The starting design is an antibody Fv whose heavy chain (HC) and light chain (LC) both sit against the target, a DUF1289 domain-containing protein from unclassified Gammaproteobacteria.

Target sequence: MSVLSPCISVCLHDPATDYCYGCGRTRAEIQTWKSPQTDQEWKTKNLEEIKARLSGFQHEAFERSYAYKKKHGVSPIKELKLKGEYK

Starting design: VH: QVQLVQSGAEVKKPGESVKVSCKASGYTFTDYNIHWVRQAPGQGLEWMGWINTKVGYTQYNEKFKGRVTITADKSTSTAYMELSSLRSEDTAVYYCARDNYYLDYWGQGTTVTVSS VL: DIQMTQSPSSLSASVGDRVTITCKASQNIMEGLAWYQQKPGKAPKLLISSASRLQSGVPSRFSGSGSGTDFTLTISSLQPEDFATYFCQQAFSYRHTFGQGTKVEIK

Here is the predicted structure of the unmutated complex.
């Protein structure tokens, strides 16, 4: 089964590290996730790597949002955007 | 016991810079973010920014655009906040606080006075 | 950024009173809200996280409720040590904001 994308619809990157504030991935890692040739073992490993980049409220926000996405098919931020309730 | 100890009070002139330190002890420094929050005399709390002490992410309040820099030194378990181009309205108490989801431990505060 | 508006800005109350403070967010923040207490000359103290989760060591007379845009801090029976300023804070977005504060004074 495919590993669910860690994108939680933040889509903002720190200019010094290139890590996404939401999911912790670099732009290069995001492209790797999109490639049909990327295997599920790599995706599972990368999930552990990005969690190690998050702490405090970032880590909590990611874990909550990813669990929500598994259950509802969209992240909480994406859902708010679709409802017109996110600025 | 978690403790955040800040550097001492500063008196500055307009146009100068100030750098406040926040030394953490009693926990693993790189497991938590550090926030900076200021409070002008008689006013409310104003969030300035945070740093992820593990990998160096930063996010800032846009009000301070380009004037605030938050850094961390893992080897000394110390966070820093530098505010440049000081103005009289920057007179405030500056706090550091640990992010364990929310701001659960705070430093004692550092008074910065900006006067000509 | 997300604006946090507290009401009232100040209130006077007596020991034993039930006190209610509200905080309104300019957009849906789900449960991403905390409450802080600050006494003069002191750093703020975290009381409630995630809208309703009482911090360890905080008396049970404090409670929080709400979700989305409207949040409430309640002190069920005000004590002398509760005269302070209370702040809400959203941590839903990556740029945090505080409410302007509510000062609770002795009547």
């Amino acid at each position: 089964m495919s590993v669910l994308s860690p994108c939680i619809s933040v889509c903002l990157h720190d200019p010094a590290t290139d890590y996404c504030y939401g999911c912790g991935r670099t732009r290069a890692e995001i492209q790797t996730w999109k490639s049909p040739q990327t295997d599920q073992e790599w995706k599972t490993k990368n999930l552990e790597e990005i969690k190690a980049r998050l702490s405090g409220f970032q880590h909590e926000a990611f874990e909550r949002s990813y669990a929500y996405k598994k259950k509802h098919g969209v992240s909480p931020i994406k859902e708010l955007k679709l409802k017109g309730e996110y600025k | 016991q978690v403790q955040l100890v800040q550097s001492g009070a500063e008196v500055k002139k307009p146009g100068e810079s100030v750098k406040v330190s926040c030394k953490a002890s009693g926990y693993t420094f790189t497991d938590y973010n550090i926030h900076w929050v200021r409070q002008a005399p008689g006013q409310g709390l104003e969030w300035m920014g945070w740093i992820n002490t593990k990998v160096g992410y930063t996010q800032y309040n846009e009000k301070f655009k380009g004037r605030v820099t938050i850094t961390a030194d893992k080897s000394t378990s110390t966070a820093y906040m530098e505010l440049s181009s000081l103005r009289s309205e920057d007179t405030a108490v500056y706090y550091c606080a640990r992010d364990n989801y929310y701001l659960d431990y705070w430093g004692q505060g550092t008074t910065v006075t900006v006067s000509s | 950024d997300i604006q946090m508006t507290q009401s009232p800005s100040s209130l006077s109350a007596s020991v034993g009173d039930r006190v209610t403070i509200t905080c309104k967010a300019s957009q849906n923040i789900m449960e991403g809200l905390a409450w802080y207490q600050q006494k003069p000359g002191k750093a703020p103290k975290l009381l409630i996280s995630s809208a309703s989760r009482l911090q360890s060591g905080v008396p049970s007379r404090f409670s929080g409720s709400g979700s989305g845009t409207d949040f409430t801090l309640t002190i069920s029976s005000l004590q002398p040590e509760d005269f302070a300023t209370y702040f809400c804070q959203q941590a839903f977005s990556y740029r945090h904001t505080f409410g302007q504060g509510t000062k609770v004074e002795i009547k």

Every structure and outcome here is computed, and none has been confirmed by experiment. Numbering is sequential along each chain, following no antibody scheme, and residues without an HC or LC label belong to the target.

Target Phe57 lies at the centre of the interface, surrounded by HC Trp50, HC Asp99, HC Tyr101, LC Tyr94 and LC His96. Beside it, HC Asn33 and HC Asn52 hydrogen-bond to Ser55, while CDR-H2 covers Tyr19 and Tyr21. The light chain also reaches toward the target's C-terminus, meeting Pro76, Leu80, Glu85 and Tyr86. Each candidate is made from the best design so far, called the parent, and compared with it.

The first candidate combines HC Asn33→His with LC Tyr94→Pro. The asparagine, in CDR-H1, hydrogen-bonds to the side chain and backbone of target Ser55, and the tyrosine, in CDR-L3, lies against Val10, Tyr21 and Phe57. This variant's predicted grip on the target is far looser than before, and it cannot be placed reliably. Histidine may crowd the serine, and proline both removes an aromatic ring and constrains the loop, so either swap could be responsible.

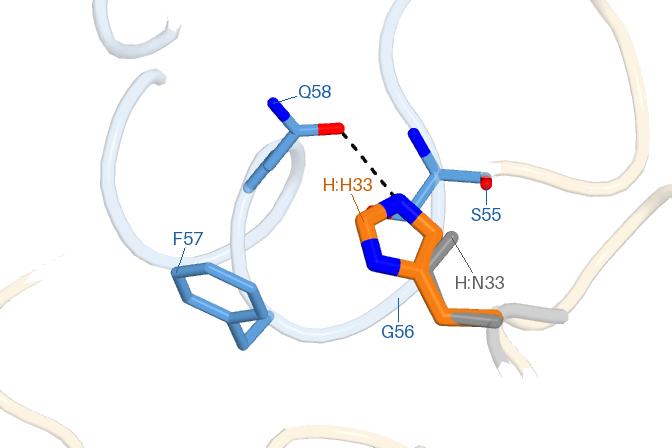
HC Asn33→His, with the old side chain in gray, the new one in orange, and target Ser55, Gly56, Phe57 and Gln58 in blue. These views use one predicted model apiece and draw its polar contacts as dashes; some don't hold up in repeat predictions, and the text doesn't count them.

HC Lys54→Gly comes together with LC Tyr94→Trp. The lysine, in CDR-H2, hydrogen-bonds to the backbone of target Ala52, while the tyrosine occupies the patch beside Phe57. The pair is a large predicted loss for binding, and no dependable arrangement emerges. Glycine may loosen its loop, or tryptophan may be too bulky, but the effects cannot be separated.

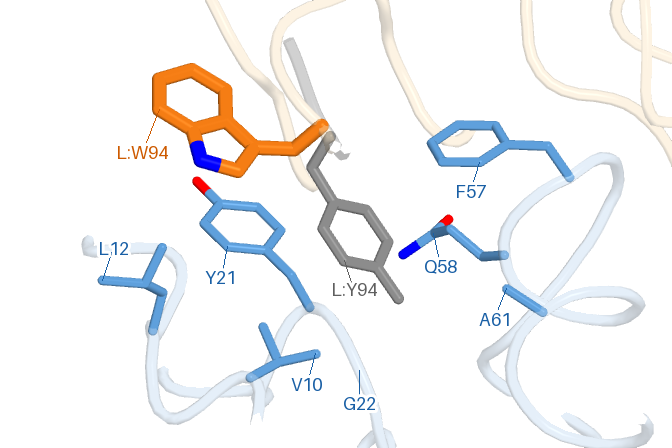
LC Tyr94→Trp, overlaid on the parent's pose, near target Val10, Leu12, Tyr21 and Phe57.

HC Asn33→Phe changes only the asparagine that bonds to target Ser55. The computed call is far worse, with the binder's position left uncertain. A phenyl ring is larger than an amide and cannot replace its hydrogen bonds, which probably makes it a poor match for this polar spot.

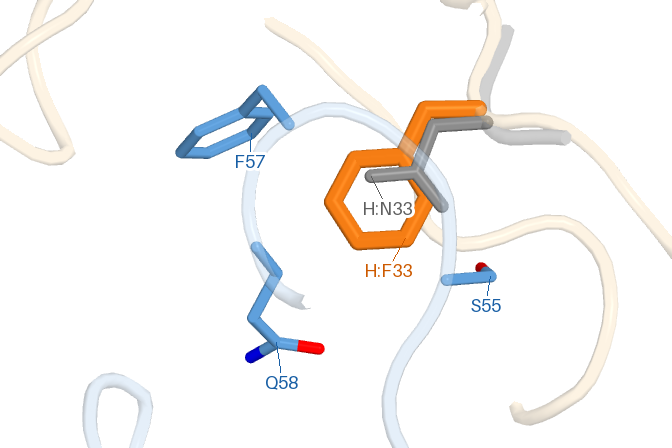
HC Asn33→Phe beside target Ser55, Phe57 and Gln58.

HC Asn52→Tyr replaces a CDR-H2 residue that hydrogen-bonds to target Ser55, Gln58 and the backbone of Arg53. The modelled grip is much looser than the parent's, and no trustworthy contacts can be read. A compact amide can donate and accept hydrogen bonds close to its own backbone, whereas tyrosine likely carries its hydroxyl too far out to serve the same partners.

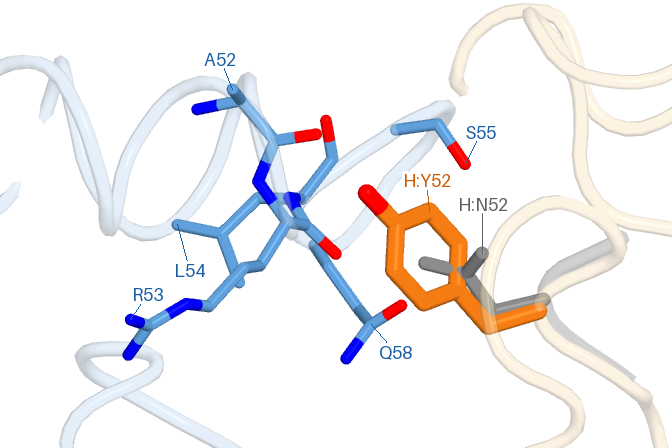
HC Asn52→Tyr, overlaid on the parent's pose, with target Arg53, Ser55 and Gln58.

HC Trp50→Tyr alters the CDR-H2 ring that rests against target Tyr21, Phe57 and Gln58. The swap is predicted to be a large loss for binding. The complex has no well-defined arrangement, which suggests that aromatic character alone is insufficient and that the broad indole is needed to span these residues.

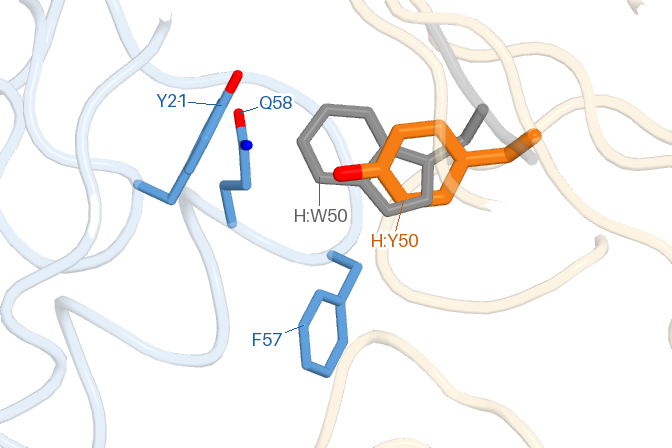
HC Trp50→Tyr with target Tyr21, Phe57 and Gln58.

HC Asp31→Ser changes a CDR-H1 residue that only grazes target Ser55 and Gly56. The computed call is better, and this candidate becomes the parent. Serine is just as peripheral, though elsewhere HC Tyr57 gains contact with Cys20. Removing a negative charge from the rim may help, but the local contacts do not explain the gain.

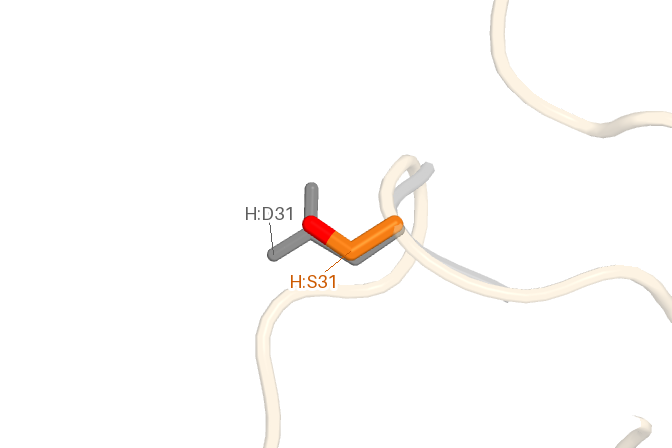
HC Asp31→Ser, with no target residue near enough to be drawn.

LC Phe92→Gly acts on CDR-L3, where the parent's phenylalanine leans on target Leu80 and Tyr86. The variant's expected grip is far looser, and its placement is unreliable. Glycine leaves no side chain to cover this hydrophobic surface and makes the loop more flexible, and both effects may contribute.

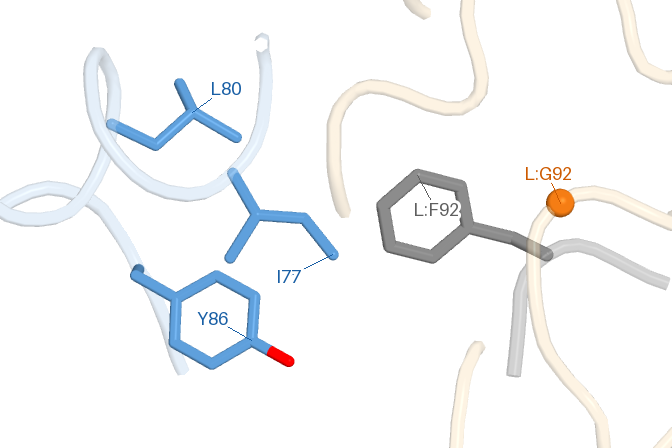
LC Phe92→Gly near target Ile77, Leu80 and Tyr86.

HC Val55→Thr is paired with LC Tyr94→Ser. The valine, in CDR-H2, touches target Tyr19 and Arg53, and the tyrosine still meets Val10, Tyr21 and Phe57. Together the swaps are a large computed loss for binding. The binder adopts a different pose, with the threonine just brushing Ala52 and the serine only skimming Tyr19, Arg53, Ser55 and Gln58. Both positions trade nonpolar surface for a small polar side chain, so either could have unsettled the original fit.

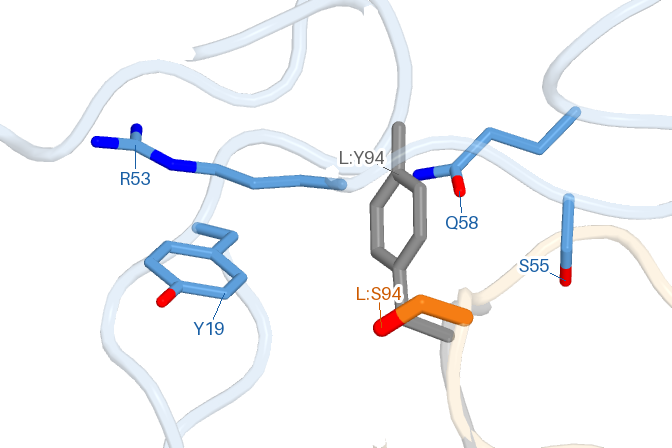
LC Tyr94→Ser, with the parent overlaid on the candidate's pose, near target Tyr19, Arg53, Ser55 and Gln58.

HC Trp50→Ser returns to the indole lying across target Tyr21, Phe57 and Gln58. The predicted call is far worse, and no credible pose results. Serine and tyrosine differ greatly, yet both are smaller than tryptophan, which supports the idea that this position must fill a broad space.

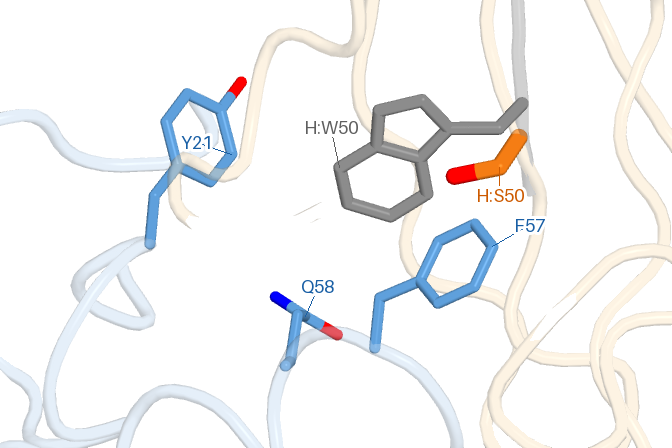
HC Trp50→Ser with target Tyr21, Phe57 and Gln58.

LC Met30→Leu exchanges a CDR-L1 side chain that touches target Pro76 and Leu80. The modelled grip is tighter than before, and the swap joins HC Ser31 in the parent. Leucine keeps only the contact with Leu80, so added contact does not account for the gain. Being less flexible than methionine, it may cost less to hold still against a hydrophobic neighbour.

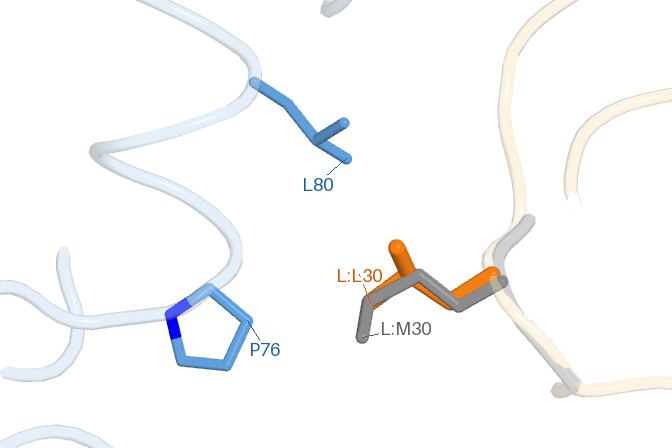
LC Met30→Leu beside target Pro76 and Leu80.

LC Asn28→Thr changes a nearby CDR-L1 residue that rests on target Leu80 and hydrogen-bonds to Glu85. It is a large predicted loss for binding. Threonine stays against Leu80 but drops the bond to Glu85, probably because its hydroxyl has less reach than the amide. Heavy-chain contacts shift as well, which may contribute: HC Val55 leaves Arg53, and HC Tyr57 trades Cys20 for hydrogen bonds to Gln58 and the Arg53 backbone.

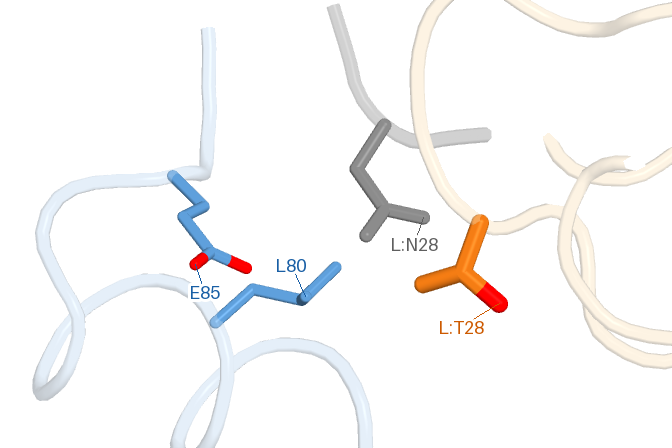
LC Asn28→Thr beside target Leu80 and Glu85.

HC Tyr32→Leu accompanies LC Tyr94→Phe. The first tyrosine, in CDR-H1, has only glancing contact with target Ser55, while the second sits against Val10, Tyr21 and Phe57. The computed call is worse. Leucine remains marginal, and phenylalanine keeps the old ring's partners and adds Leu12. However, HC Val55, HC Tyr57 and HC Gln59 lose their packing against Arg53, Cys20 and Tyr21, respectively. Keeping a similar ring may explain why the setback is milder than in the other candidates that alter LC Tyr94, though each has a different second swap.

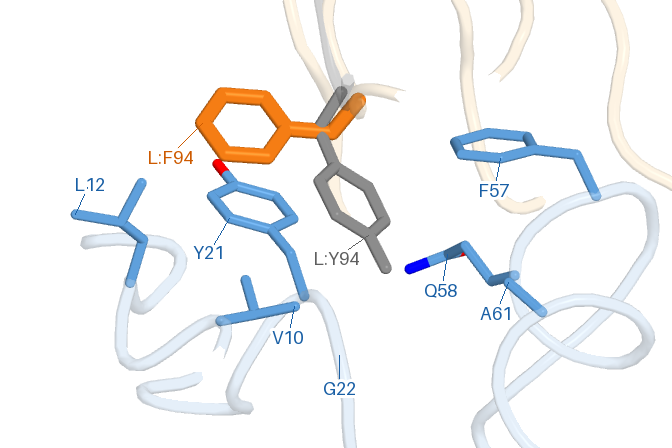
LC Tyr94→Phe among target Val10, Leu12, Tyr21 and Phe57.

HC Asn33→His now appears alone, replacing the amide bonded to the side chain and backbone of target Ser55. The predicted grip is far looser than the parent's. Histidine hydrogen-bonds to Ser55 and Gln58 and presses against Ser55 and Phe57, but HC Asn52 loses its own bonds to Ser55 and Gln58. The larger residue seems to make its contacts at a neighbour's expense.

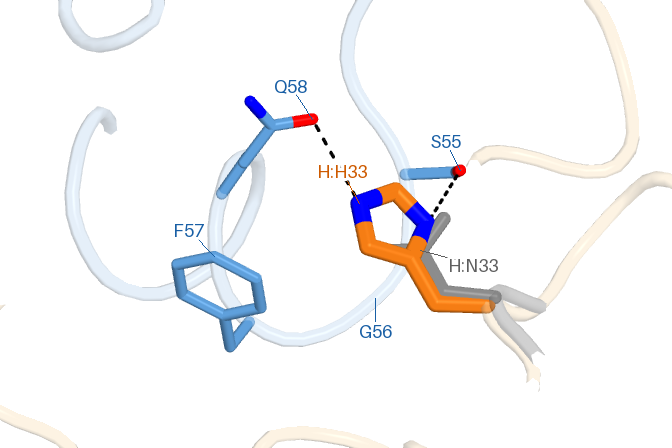
HC Asn33→His with target Ser55, Gly56, Phe57 and Gln58.

HC Asn33→Gln keeps the amide that meets target Ser55 and extends it by a methylene group. The swap is a large modelled loss for binding. Glutamine retains the Ser55 bonds, adds others to Gln58 and the Phe57 backbone, and lies against Phe57. Meanwhile HC Tyr57 exchanges Cys20 and Leu54 for bonds to Gln58 and the Arg53 backbone. Every replacement tried for HC Asn33 is larger than asparagine, so the likely constraint is space, which extra hydrogen bonds do not offset.

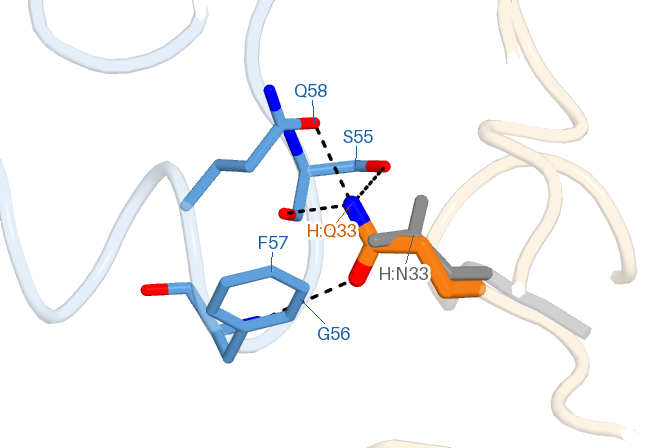
HC Asn33→Gln with target Ser55, Gly56, Phe57 and Gln58.

HC Trp50→Tyr is tried again, now in a parent carrying HC Ser31 and LC Leu30, where the indole still covers target Tyr21, Phe57 and Gln58. The predicted call is far worse, again without a reliable placement. The gains elsewhere apparently cannot compensate for a smaller ring at the centre.

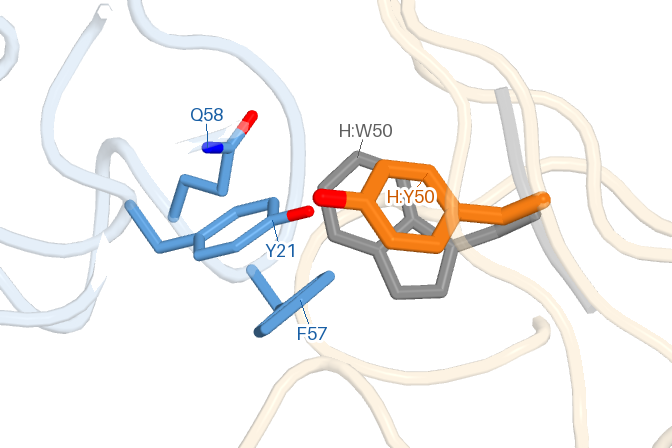
HC Trp50→Tyr, overlaid on the parent's pose, with target Tyr21, Phe57 and Gln58.

HC Tyr57→Asp is combined with LC Ser93→Gly. The tyrosine, in CDR-H2, touches target Asp14, Tyr19, Cys20, Tyr21, Arg53, Leu54 and Gln58 and hydrogen-bonds to the Cys20 backbone. The serine, in CDR-L3, scarcely reaches Phe57. This variant's predicted grip is tighter than before, and both swaps are kept. Aspartate hydrogen-bonds to Thr17 and lies against Tyr19 and Asp14, despite the latter's like charge, while glycine stays at the fringe of Phe57. Elsewhere, LC Tyr94 gains Gly22, HC Asn33 trades its bond to the Ser55 backbone for one to Gln58, and some light-chain contacts with Lys87 disappear. The new bond to Thr17 may help, or glycine may let CDR-L3 settle more comfortably, but neither swap can be credited alone.

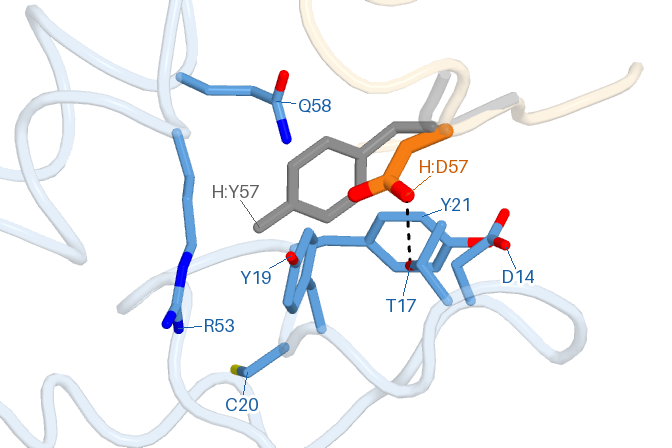
HC Tyr57→Asp near target Asp14, Thr17, Tyr19, Cys20 and Tyr21.

The best design overall carries HC Asp31→Ser, HC Tyr57→Asp, LC Met30→Leu and LC Ser93→Gly. It is predicted to bind far better than the starting design, and its interface is modelled with confidence.

Final design: VH: QVQLVQSGAEVKKPGESVKVSCKASGYTFTSYNIHWVRQAPGQGLEWMGWINTKVGDTQYNEKFKGRVTITADKSTSTAYMELSSLRSEDTAVYYCARDNYYLDYWGQGTTVTVSS VL: DIQMTQSPSSLSASVGDRVTITCKASQNILEGLAWYQQKPGKAPKLLISSASRLQSGVPSRFSGSGSGTDFTLTISSLQPEDFATYFCQQAFGYRHTFGQGTKVEIK

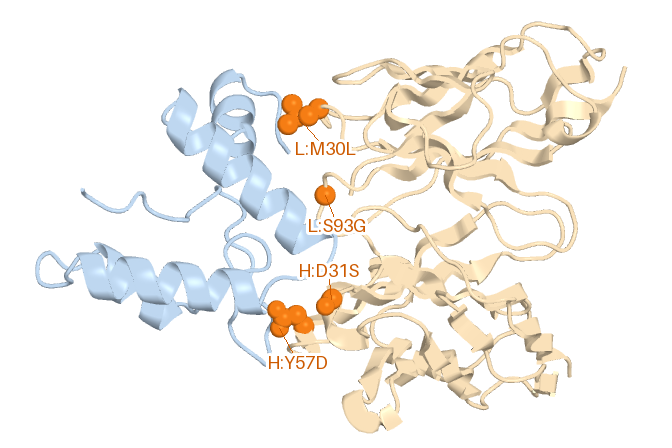
The whole final complex, with the target in pale blue, the binder in pale orange and the side chains that differ from the start as orange spheres.

Against this target, the predictions favor an aromatic core around Tyr21 and Phe57, next to short amides facing Ser55 and Gln58. That means the broad ring of HC Trp50 together with HC Asn33 and HC Asn52. LC Tyr94 also appears worth keeping, although it is only ever changed alongside another residue. HC Asp99, HC Tyr101 and LC His96 complete the enclosure of Phe57 but remain untested. Around Leu80, the preferred side chains are aromatic LC Phe92, aliphatic LC Leu30 and the amide of LC Asn28, which reaches Glu85.

The predicted gains lie around that core, in HC Ser31, LC Leu30 and the combination of HC Asp57 with LC Gly93. The swaps to avoid are those that enlarge the two heavy-chain asparagines, shrink HC Trp50 or LC Phe92, or give up the bond to Glu85. Extra contacts at one position are a poor guide, so each swap is best judged by how its neighbours fare as well.